The target is a bacterial antitoxin of the YwqK family, or possibly one domain of it. Its binding site spans strands and neighbouring loops, mixing aromatic side chains with charged ones, many of them positive.

Target sequence: MNEELVVDGERVDRYANGTVKAVGHVRDGQLDGAWRWYRIDGSLMRTGQFDLGVQVGQWQTFDRTGRLVKTTTFKPRPVA

Starting antibody Fv: VH: EVQLVESGGSVVQPGRALRLSCAASGITLSDYFMYWVRQAPGKGLEWLGVIWKGSSETYYADSVKGRFTISRDNSKNTLYLQMNSLRIEDTAVYYCAKAVDSPSPGGYIMDVWGQGTTVTVSS VL: QSVLTQPRSVSGSPGQSVTISCTGTSSDVIYLAFISWYQQHPGKAPKFMIYDVSKRASGVPDRFSGSKSGNTASLIISGLQAEDEADYYCSSPGDDEATVFGGGTQLTVL

Structure prediction before any mutation:
């Protein structure tokens, strides 16, 4: 087995100083649902969501002062 | 046609400073996240830093933080890399790169690269 | 900080397929959703090929494709051609607005 398993459920990743780096859910080994990313100073960096590993819907990127600097909208996940 | 042209690379002694330039045509630099990336001889690509569009916030790799500064002169449509306290291990080809116009979140996708300028730090 | 591990070299014959892997740790999973791939021929600047795991840059042939499973991203090149001989780098976001490159993979077309 050459690949490390990704554990399903709620996931919180932290910087070495203990502040939140990213938070969201994992399903079937993939990022799924709403996700948020933070900088080491605690400021919100990015929000978005996945449909089983595929970026979907509205994504937003913020600067350190909390100002919205970029919005990206992705199409729904293609039906397989 | 979008073009980026780096200049200012030379042979310098350790401890010296050097400023690289990246002149842009076909775009307005302040509309894009802009990057510096280097490649030591026979080695891989190393991200050095970014300057954000609009706000001009900058972020740096740990290897150069405190020694290198990225800036932009909008009137000349030119990106700069100021390199201070140069070390032998800073010897590399230095590239500037432009982030994609959109839609990716963040500025980590580099769709247009310059041809590079060579810096050699040698005693 | 993240380290993206690529095989040093891979090889294939014209017409075959090859896979170039790019492996992070389980902690890198939050960034691997944004993986991109670059091609670099000797003496040239890198060329943007793939973004967001599997999306091809404009003008990139569909024989180049990307995928991800767990903490490993893959660049798949089918129908190998002589001009595909180059170095390939994966890249992802890192902590605190950093960008990370993999160590690079030399593809030889035999």
């Amino acid at each position: 087995m050459n690949e490390e398993l990704v554990v399903d459920g709620e996931r919180v990743d932290r910087y070495a100083n203990g502040t939140v780096k990213a938070v969201g859910h994992v399903r079937d080994g993939q990022l799924d649902g709403a996700w948020r990313w933070y900088r080491i100073d605690g400021s919100l960096m990015r929000t978005g969501q996945f449909d089983l590993g595929v970026q979907v819907g509205q994504w937003q990127t913020f600067d350190r002062t909390g100002r919205l600097v970029k919005t990206t909208t992705f199409k729904p996940r293609p039906v397989a | 046609e979008v073009q980026l042209v780096e200049s200012g690379g030379s042979v310098v002694q350790p401890g010296r400073a050097l400023r690289l330039s990246c002149a842009a045509s076909g775009i307005t630099l302040s509309d894009y996240f802009m990057y510096w990336v280097r490649q030591a001889p026979g080695k891989g690509l190393e991200w050095l830093g970014v300057i954000w569009k609009g706000s001009s916030e900058t972020y740096y790799a740990d290897s150069v933080k405190g020694r290198f500064t990225i800036s932009r002169d909008n009137s000349k449509n030119t990106l700069y890399l100021q390199m201070n306290s140069l070390r032998i291990e800073d010897t590399a080809v230095y590239y500037c790169a432009k982030a994609v116009d959109s839609p990716s979140p963040g500025g980590y996708i580099m769709d247009v690269w310059g041809q590079g300028t060579t810096v050699t730090v040698s005693s | 900080q993240s380290v993206l591990t690529q095989p040093r070299s891979v090889s294939g014959s014209p017409g075959q397929s090859v896979t170039i892997s790019c492996t992070g740790t389980s902690s890198d999973v939050i960034y691997l959703a944004f993986i991109s791939w670059y091609q670099q021929h000797p003496g040239k600047a890198p060329k943007f090929m793939i973004y967001d795991v599997s999306k091809r840059a404009s003008g990139v042939p569909d024989r180049f494709s990307g995928s991800k499973s767990g903490n490993t991203a893959s660049l798949i090149i089918s129908g190998l051609q002589a001009e595909d001989e180059a170095d390939y780098y994966c890249s992802s976001p890192g902590d605190d607005e950093a960008t990370v490159f993999g160590g690079g993979t030399q593809l030889t077309v035999l």

Every structure and outcome here is a computed prediction, and none comes from an experiment. Residues are numbered sequentially along each chain, not by an antibody scheme. Each design is compared with its parent, the best so far, and replaces it only by ranking better.

## Design 1: Leucine and arginine

Heavy-chain P105 rests against target R46, W59 and F74, while light-chain Y31 grazes target K21 and W37. What do P105→L and Y31→R do?

Result: The design ranks far worse. No reliable pose emerges, so contacts cannot explain why.

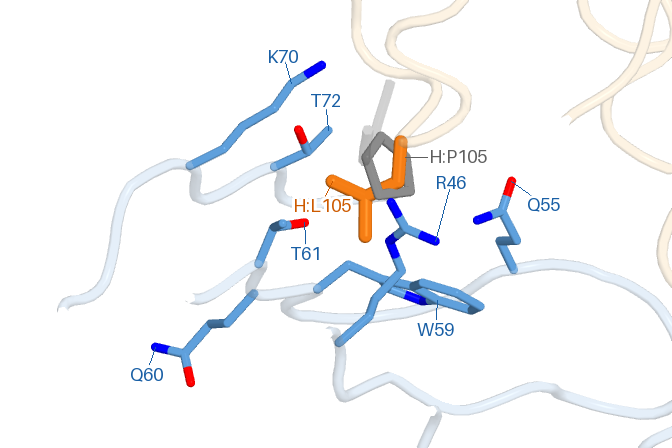
Heavy-chain P105→L, with the old side chain gray, the new one orange, and target residues including R46 and W59 blue. Here and below, any dashes link polar atoms that lie close in one sampled model; some don't hold up in repeat predictions, and the text doesn't count them.

## Design 2: An amide and a shorter acid

Heavy-chain S55 brushes target R67. Light-chain E97 forms a salt bridge with target R39 and touches M45. How do S55→N and E97→D fare?

Result: This design ranks better and becomes the parent. N55 hydrogen-bonds to target D63 and lies against R67, while D97 bridges both target R39 and R64. The shorter acid seems suited to this arginine pair, though either substitution could supply the gain.

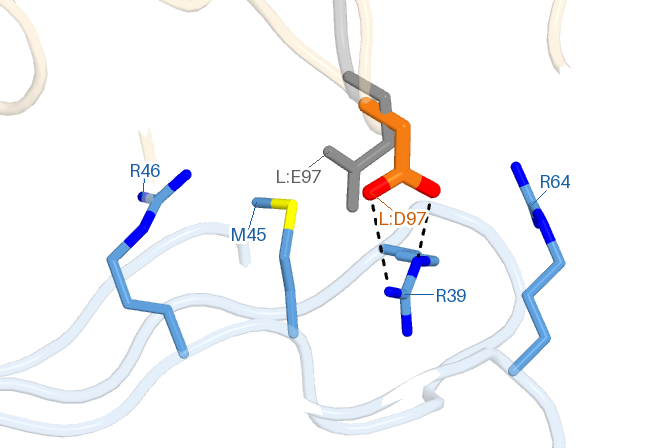
Light-chain E97→D with target R39, M45 and R64.

## Design 3: An amide and a ring

Light-chain S26 hydrogen-bonds through its backbone to target R11. Light-chain D95 touches target Y15 and pairs with K21. What follows from S26→N and D95→F?

Result: By the model, binding is less likely. F95 adds contact with target W37 but gives up the salt bridge, N26 loses the hydrogen bond, and light-chain V29 and I30 lose packing. The ring probably cannot repay these losses.

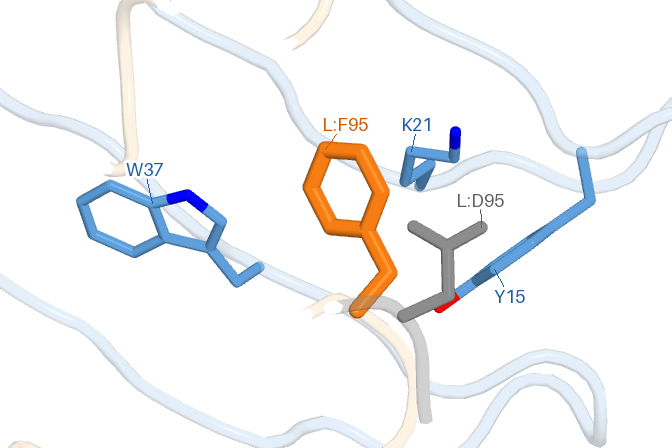
Light-chain D95→F with target Y15, K21 and W37.

## Design 4: Shifting charge

Light-chain S26 bonds to target R11, while light-chain D96 pairs with target R64 and hydrogen-bonds to the I40 backbone. What about S26→K and D96→N?

Result: It ranks worse. K26 keeps the backbone bond and adds target E4, and N96 still holds target I40. However, both light-chain 96 and 97 lose their salt bridges to target R64, suggesting that negative charge matters here.

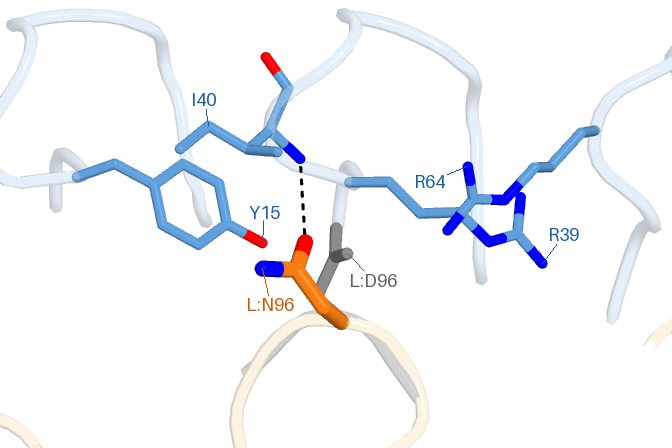
Light-chain D96→N with target R39, I40 and R64.

## Design 5: Two hydroxyls

Light-chain F34 sits among target W37, R46, Q55 and W59, and light-chain D95 pairs with target K21. How does the site take F34→Y and D95→S?

Result: The model finds binding far less likely and offers no dependable pose. Serine cannot form the salt bridge, and tyrosine's hydroxyl may crowd its neighbours.

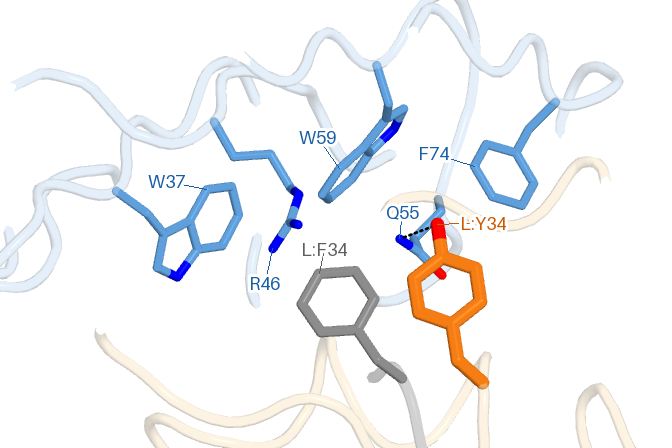
Light-chain F34→Y with target W37, R46 and W59.

## Design 6: Acids to hydrophobes

Light-chain D52 skims target Q55 and F74, while light-chain D96 engages target I40 and R64. What happens with D52→I and D96→F?

Result: The pair ranks far worse, without a convincing pose. Removing the acid facing target R64 is again a plausible cost.

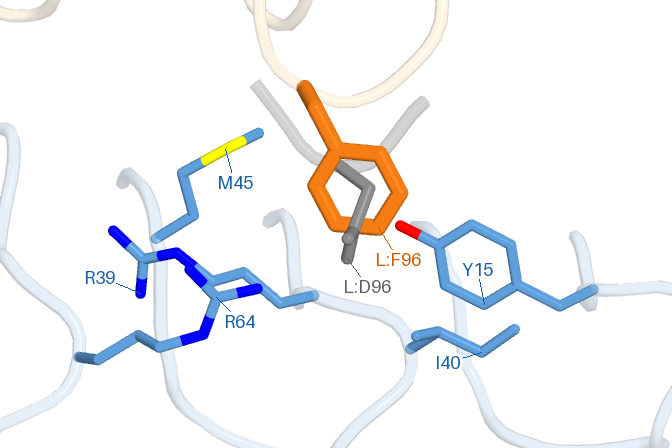
Light-chain D96→F with target Y15, I40 and R64.

## Design 7: Tyrosine and leucine

In this parent, heavy-chain P105 leans on target R46, and light-chain D52 only just reaches target Q55 and F74. Where do P105→Y and D52→L lead?

Result: Binding is far less likely, by the model, and the placement is uncertain. The heavy-chain loop may need proline's compact, rigid shape, although the lost acid could also matter.

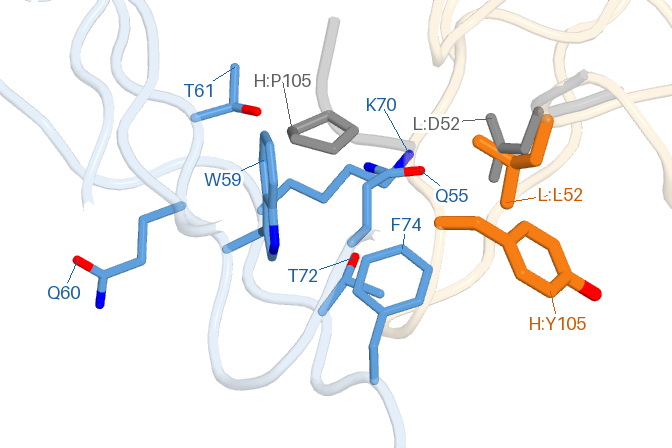
Heavy-chain P105→Y and light-chain D52→L laid onto the parent's pose, with target Q55, W59 and F74.

## Design 8: Glutamine and leucine

Heavy-chain P105 contacts target R46, and light-chain Y31 lightly touches target K21 and W37. What do P105→Q and Y31→L bring?

Result: The design ranks far worse and its pose moves. Q105 only grazes target K70 and T72, and L31 has no lasting contact. Despite new light-chain contacts elsewhere, heavy-chain S102 and P103 lose interactions, suggesting that proline organises their loop.

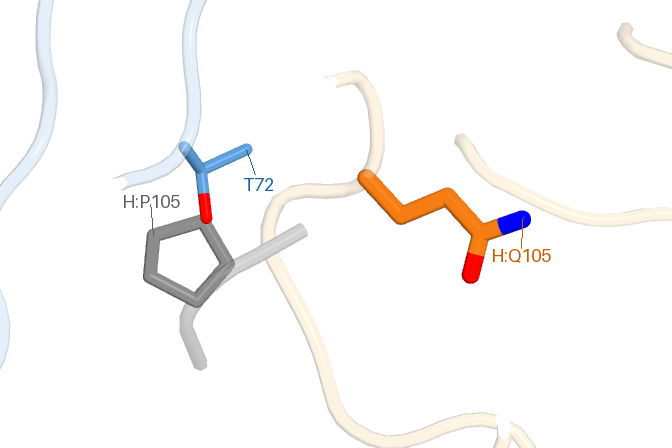
Heavy-chain P105→Q near target T72, with the parent laid onto the new pose.

## Design 9: Proline and isoleucine

Heavy-chain D101 brushes target K70, while light-chain F34 lies against target W37, R46, Q55 and W59. How do D101→P and F34→I compare?

Result: They rank far worse, leaving no trustworthy pose. Proline may distort the loop, or isoleucine may fit the tryptophans less well than a flat ring.

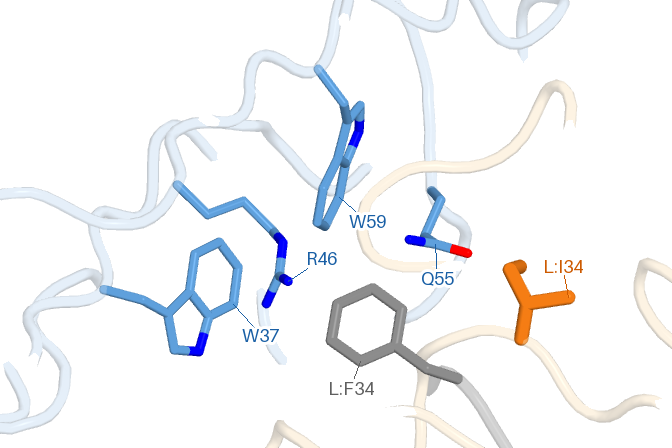
Light-chain F34→I with target W37, R46, Q55 and W59.

## Design 10: One valine out, another in

Heavy-chain V100 has no stable target contact, and light-chain A33 touches target F50. What comes of V100→G and A33→V?

Result: The design is more likely to bind, by the model, and becomes the parent. V33 reaches both target L31 and F50, plausibly filling a hydrophobic patch. G100 has no lasting contact but may adjust its loop: heavy-chain P105 gains target F74, while heavy-chain S102 loses its bond to target K70.

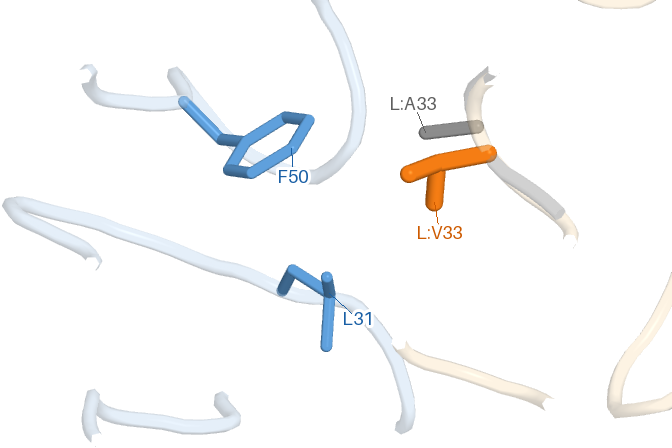
Light-chain A33→V with target L31 and F50.

## Design 11: Two aromatic positions

Heavy-chain W52 covers target T61, F62, D63 and V69, and light-chain Y31 now rests on target W37. What is the effect of W52→Y and Y31→G?

Result: It ranks about the same, so the parent stays. Y52 retains target D63 and V69 and hydrogen-bonds to R39, while G31 loses contact. Gains and losses here and elsewhere appear to cancel.

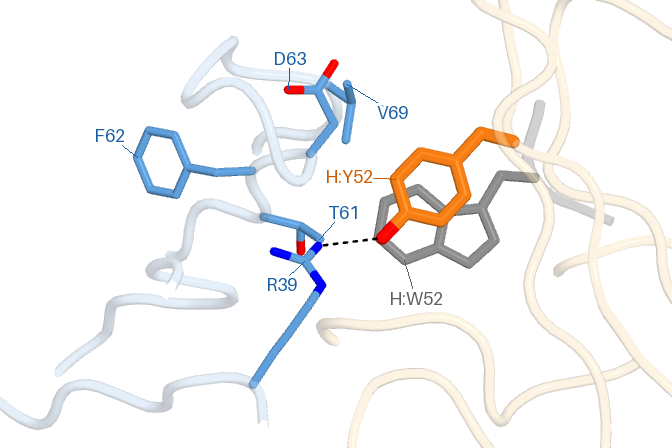
Heavy-chain W52→Y with target R39, D63 and V69.

## Design 12: Leucine and aspartate

Heavy-chain W52 spans target T61 to D63 and V69, and heavy-chain P105 now meets target W59 and F74. What do W52→L and P105→D change?

Result: The design ranks worse, in a shifted pose. L52 scarcely reaches target R64, D105 only skims target V69 and K70, and heavy-chain N55 and S104 lose hydrogen bonds. Both original rings may help seat the heavy chain.

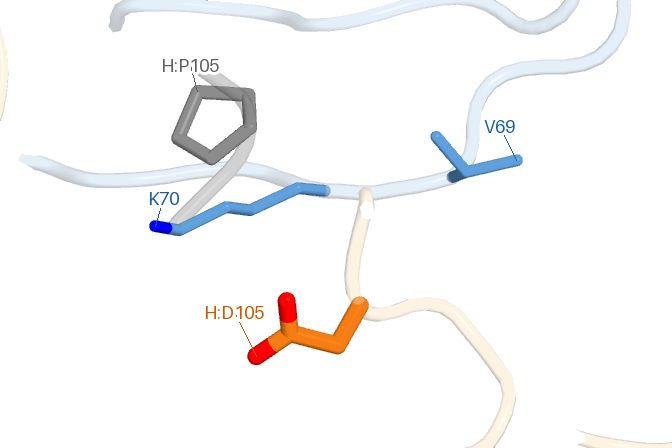
Heavy-chain P105→D near target V69 and K70, with the parent laid onto the new pose.

## Design 13: Serine and phenylalanine

Heavy-chain N55 hydrogen-bonds to target D63. Light-chain I30 nestles among target D13, K21, A22 and W35, its backbone bonded to W37. How do N55→S and I30→F turn out?

Result: The model rates binding less likely. Both hydrogen bonds disappear, and F30 lies against target R11, L31 and W35. The ring may be too large for isoleucine's niche.

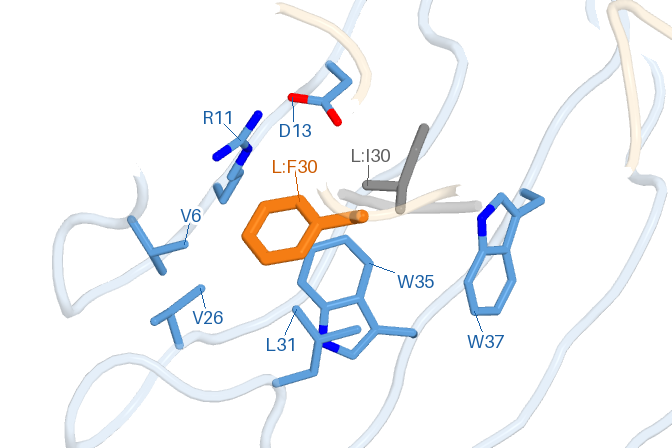
Light-chain I30→F with target R11, L31 and W35.

## Design 14: Arginine and tryptophan

Heavy-chain Y59 lies against target R64, and light-chain I30 occupies its niche beside target W35. What about Y59→R and I30→W?

Result: This one ranks far worse. R59 brings positive charge near target R39 and R64, while W30 contacts only target W37. Repulsion and excess bulk probably both contribute.

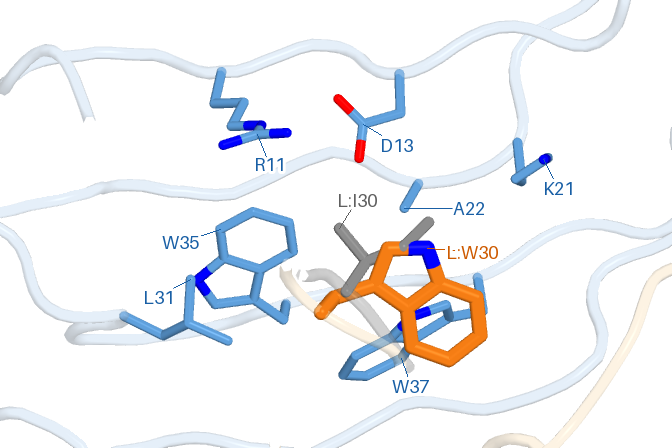
Light-chain I30→W with target K21, W35 and W37.

## Design 15: Two smaller side chains

Heavy-chain F33 grazes target V69, and heavy-chain E57 sits near another acid, target D63. What do F33→L and E57→D do?

Result: The design ranks better and becomes the parent. D57 no longer crowds target D63 and just brushes R64, which may ease repulsion. L33 makes no stable contact. Heavy-chain S102 regains its bond to target K70, though heavy-chain W52 loses target F62.

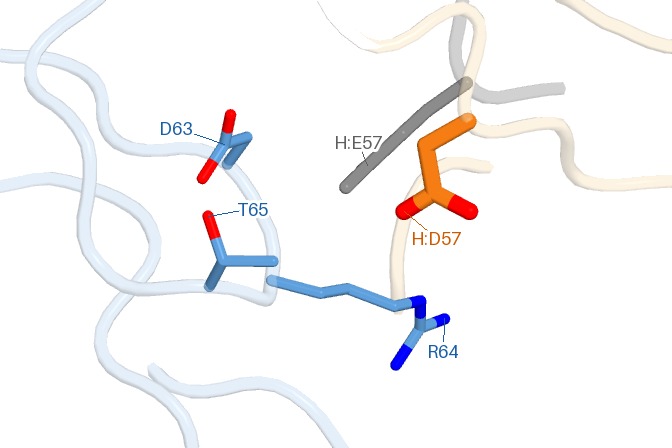
Heavy-chain E57→D with target D63, R64 and T65.

## What this target wants

Design 15 is the best overall, ranking far better than the start, with moderate confidence in its predicted interface. It carries heavy-chain F33→L, S55→N, E57→D and V100→G, plus light-chain A33→V and E97→D. These arrived in pairs, so none earns sole credit.

Final sequence: VH: EVQLVESGGSVVQPGRALRLSCAASGITLSDYLMYWVRQAPGKGLEWLGVIWKGNSDTYYADSVKGRFTISRDNSKNTLYLQMNSLRIEDTAVYYCAKAGDSPSPGGYIMDVWGQGTTVTVSS VL: QSVLTQPRSVSGSPGQSVTISCTGTSSDVIYLVFISWYQQHPGKAPKFMIYDVSKRASGVPDRFSGSKSGNTASLIISGLQAEDEADYYCSSPGDDDATVFGGGTQLTVL

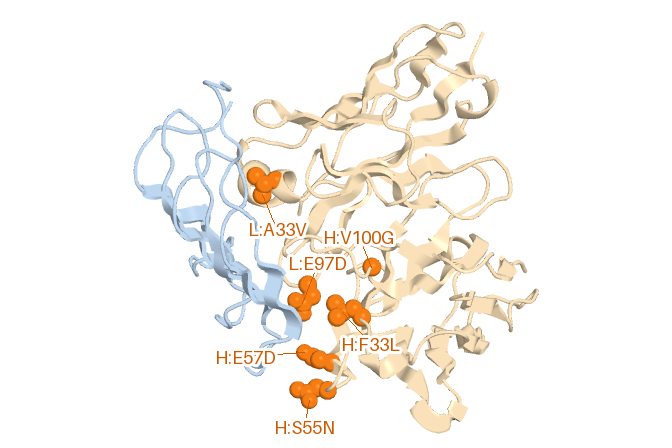
The final complex, with the target pale blue, the binder pale orange and substituted side chains as orange spheres.

The predictions favor acids at light-chain 95 to 97, facing target K21, R39 and R64. They also favor closely fitted light-chain hydrophobes: I30 beside target W35, V33 against target L31 and F50, and F34 against target W37 and W59.

On the heavy chain, they favor an aromatic at 52, a short acid at 57 and proline at 105, in a loop whose backbone bonds to target R46, T61, K70 and T72. They argue against replacing that proline or light-chain F34, enlarging light-chain I30, neutralising the acidic trio, or placing positive charge beside target R39 and R64.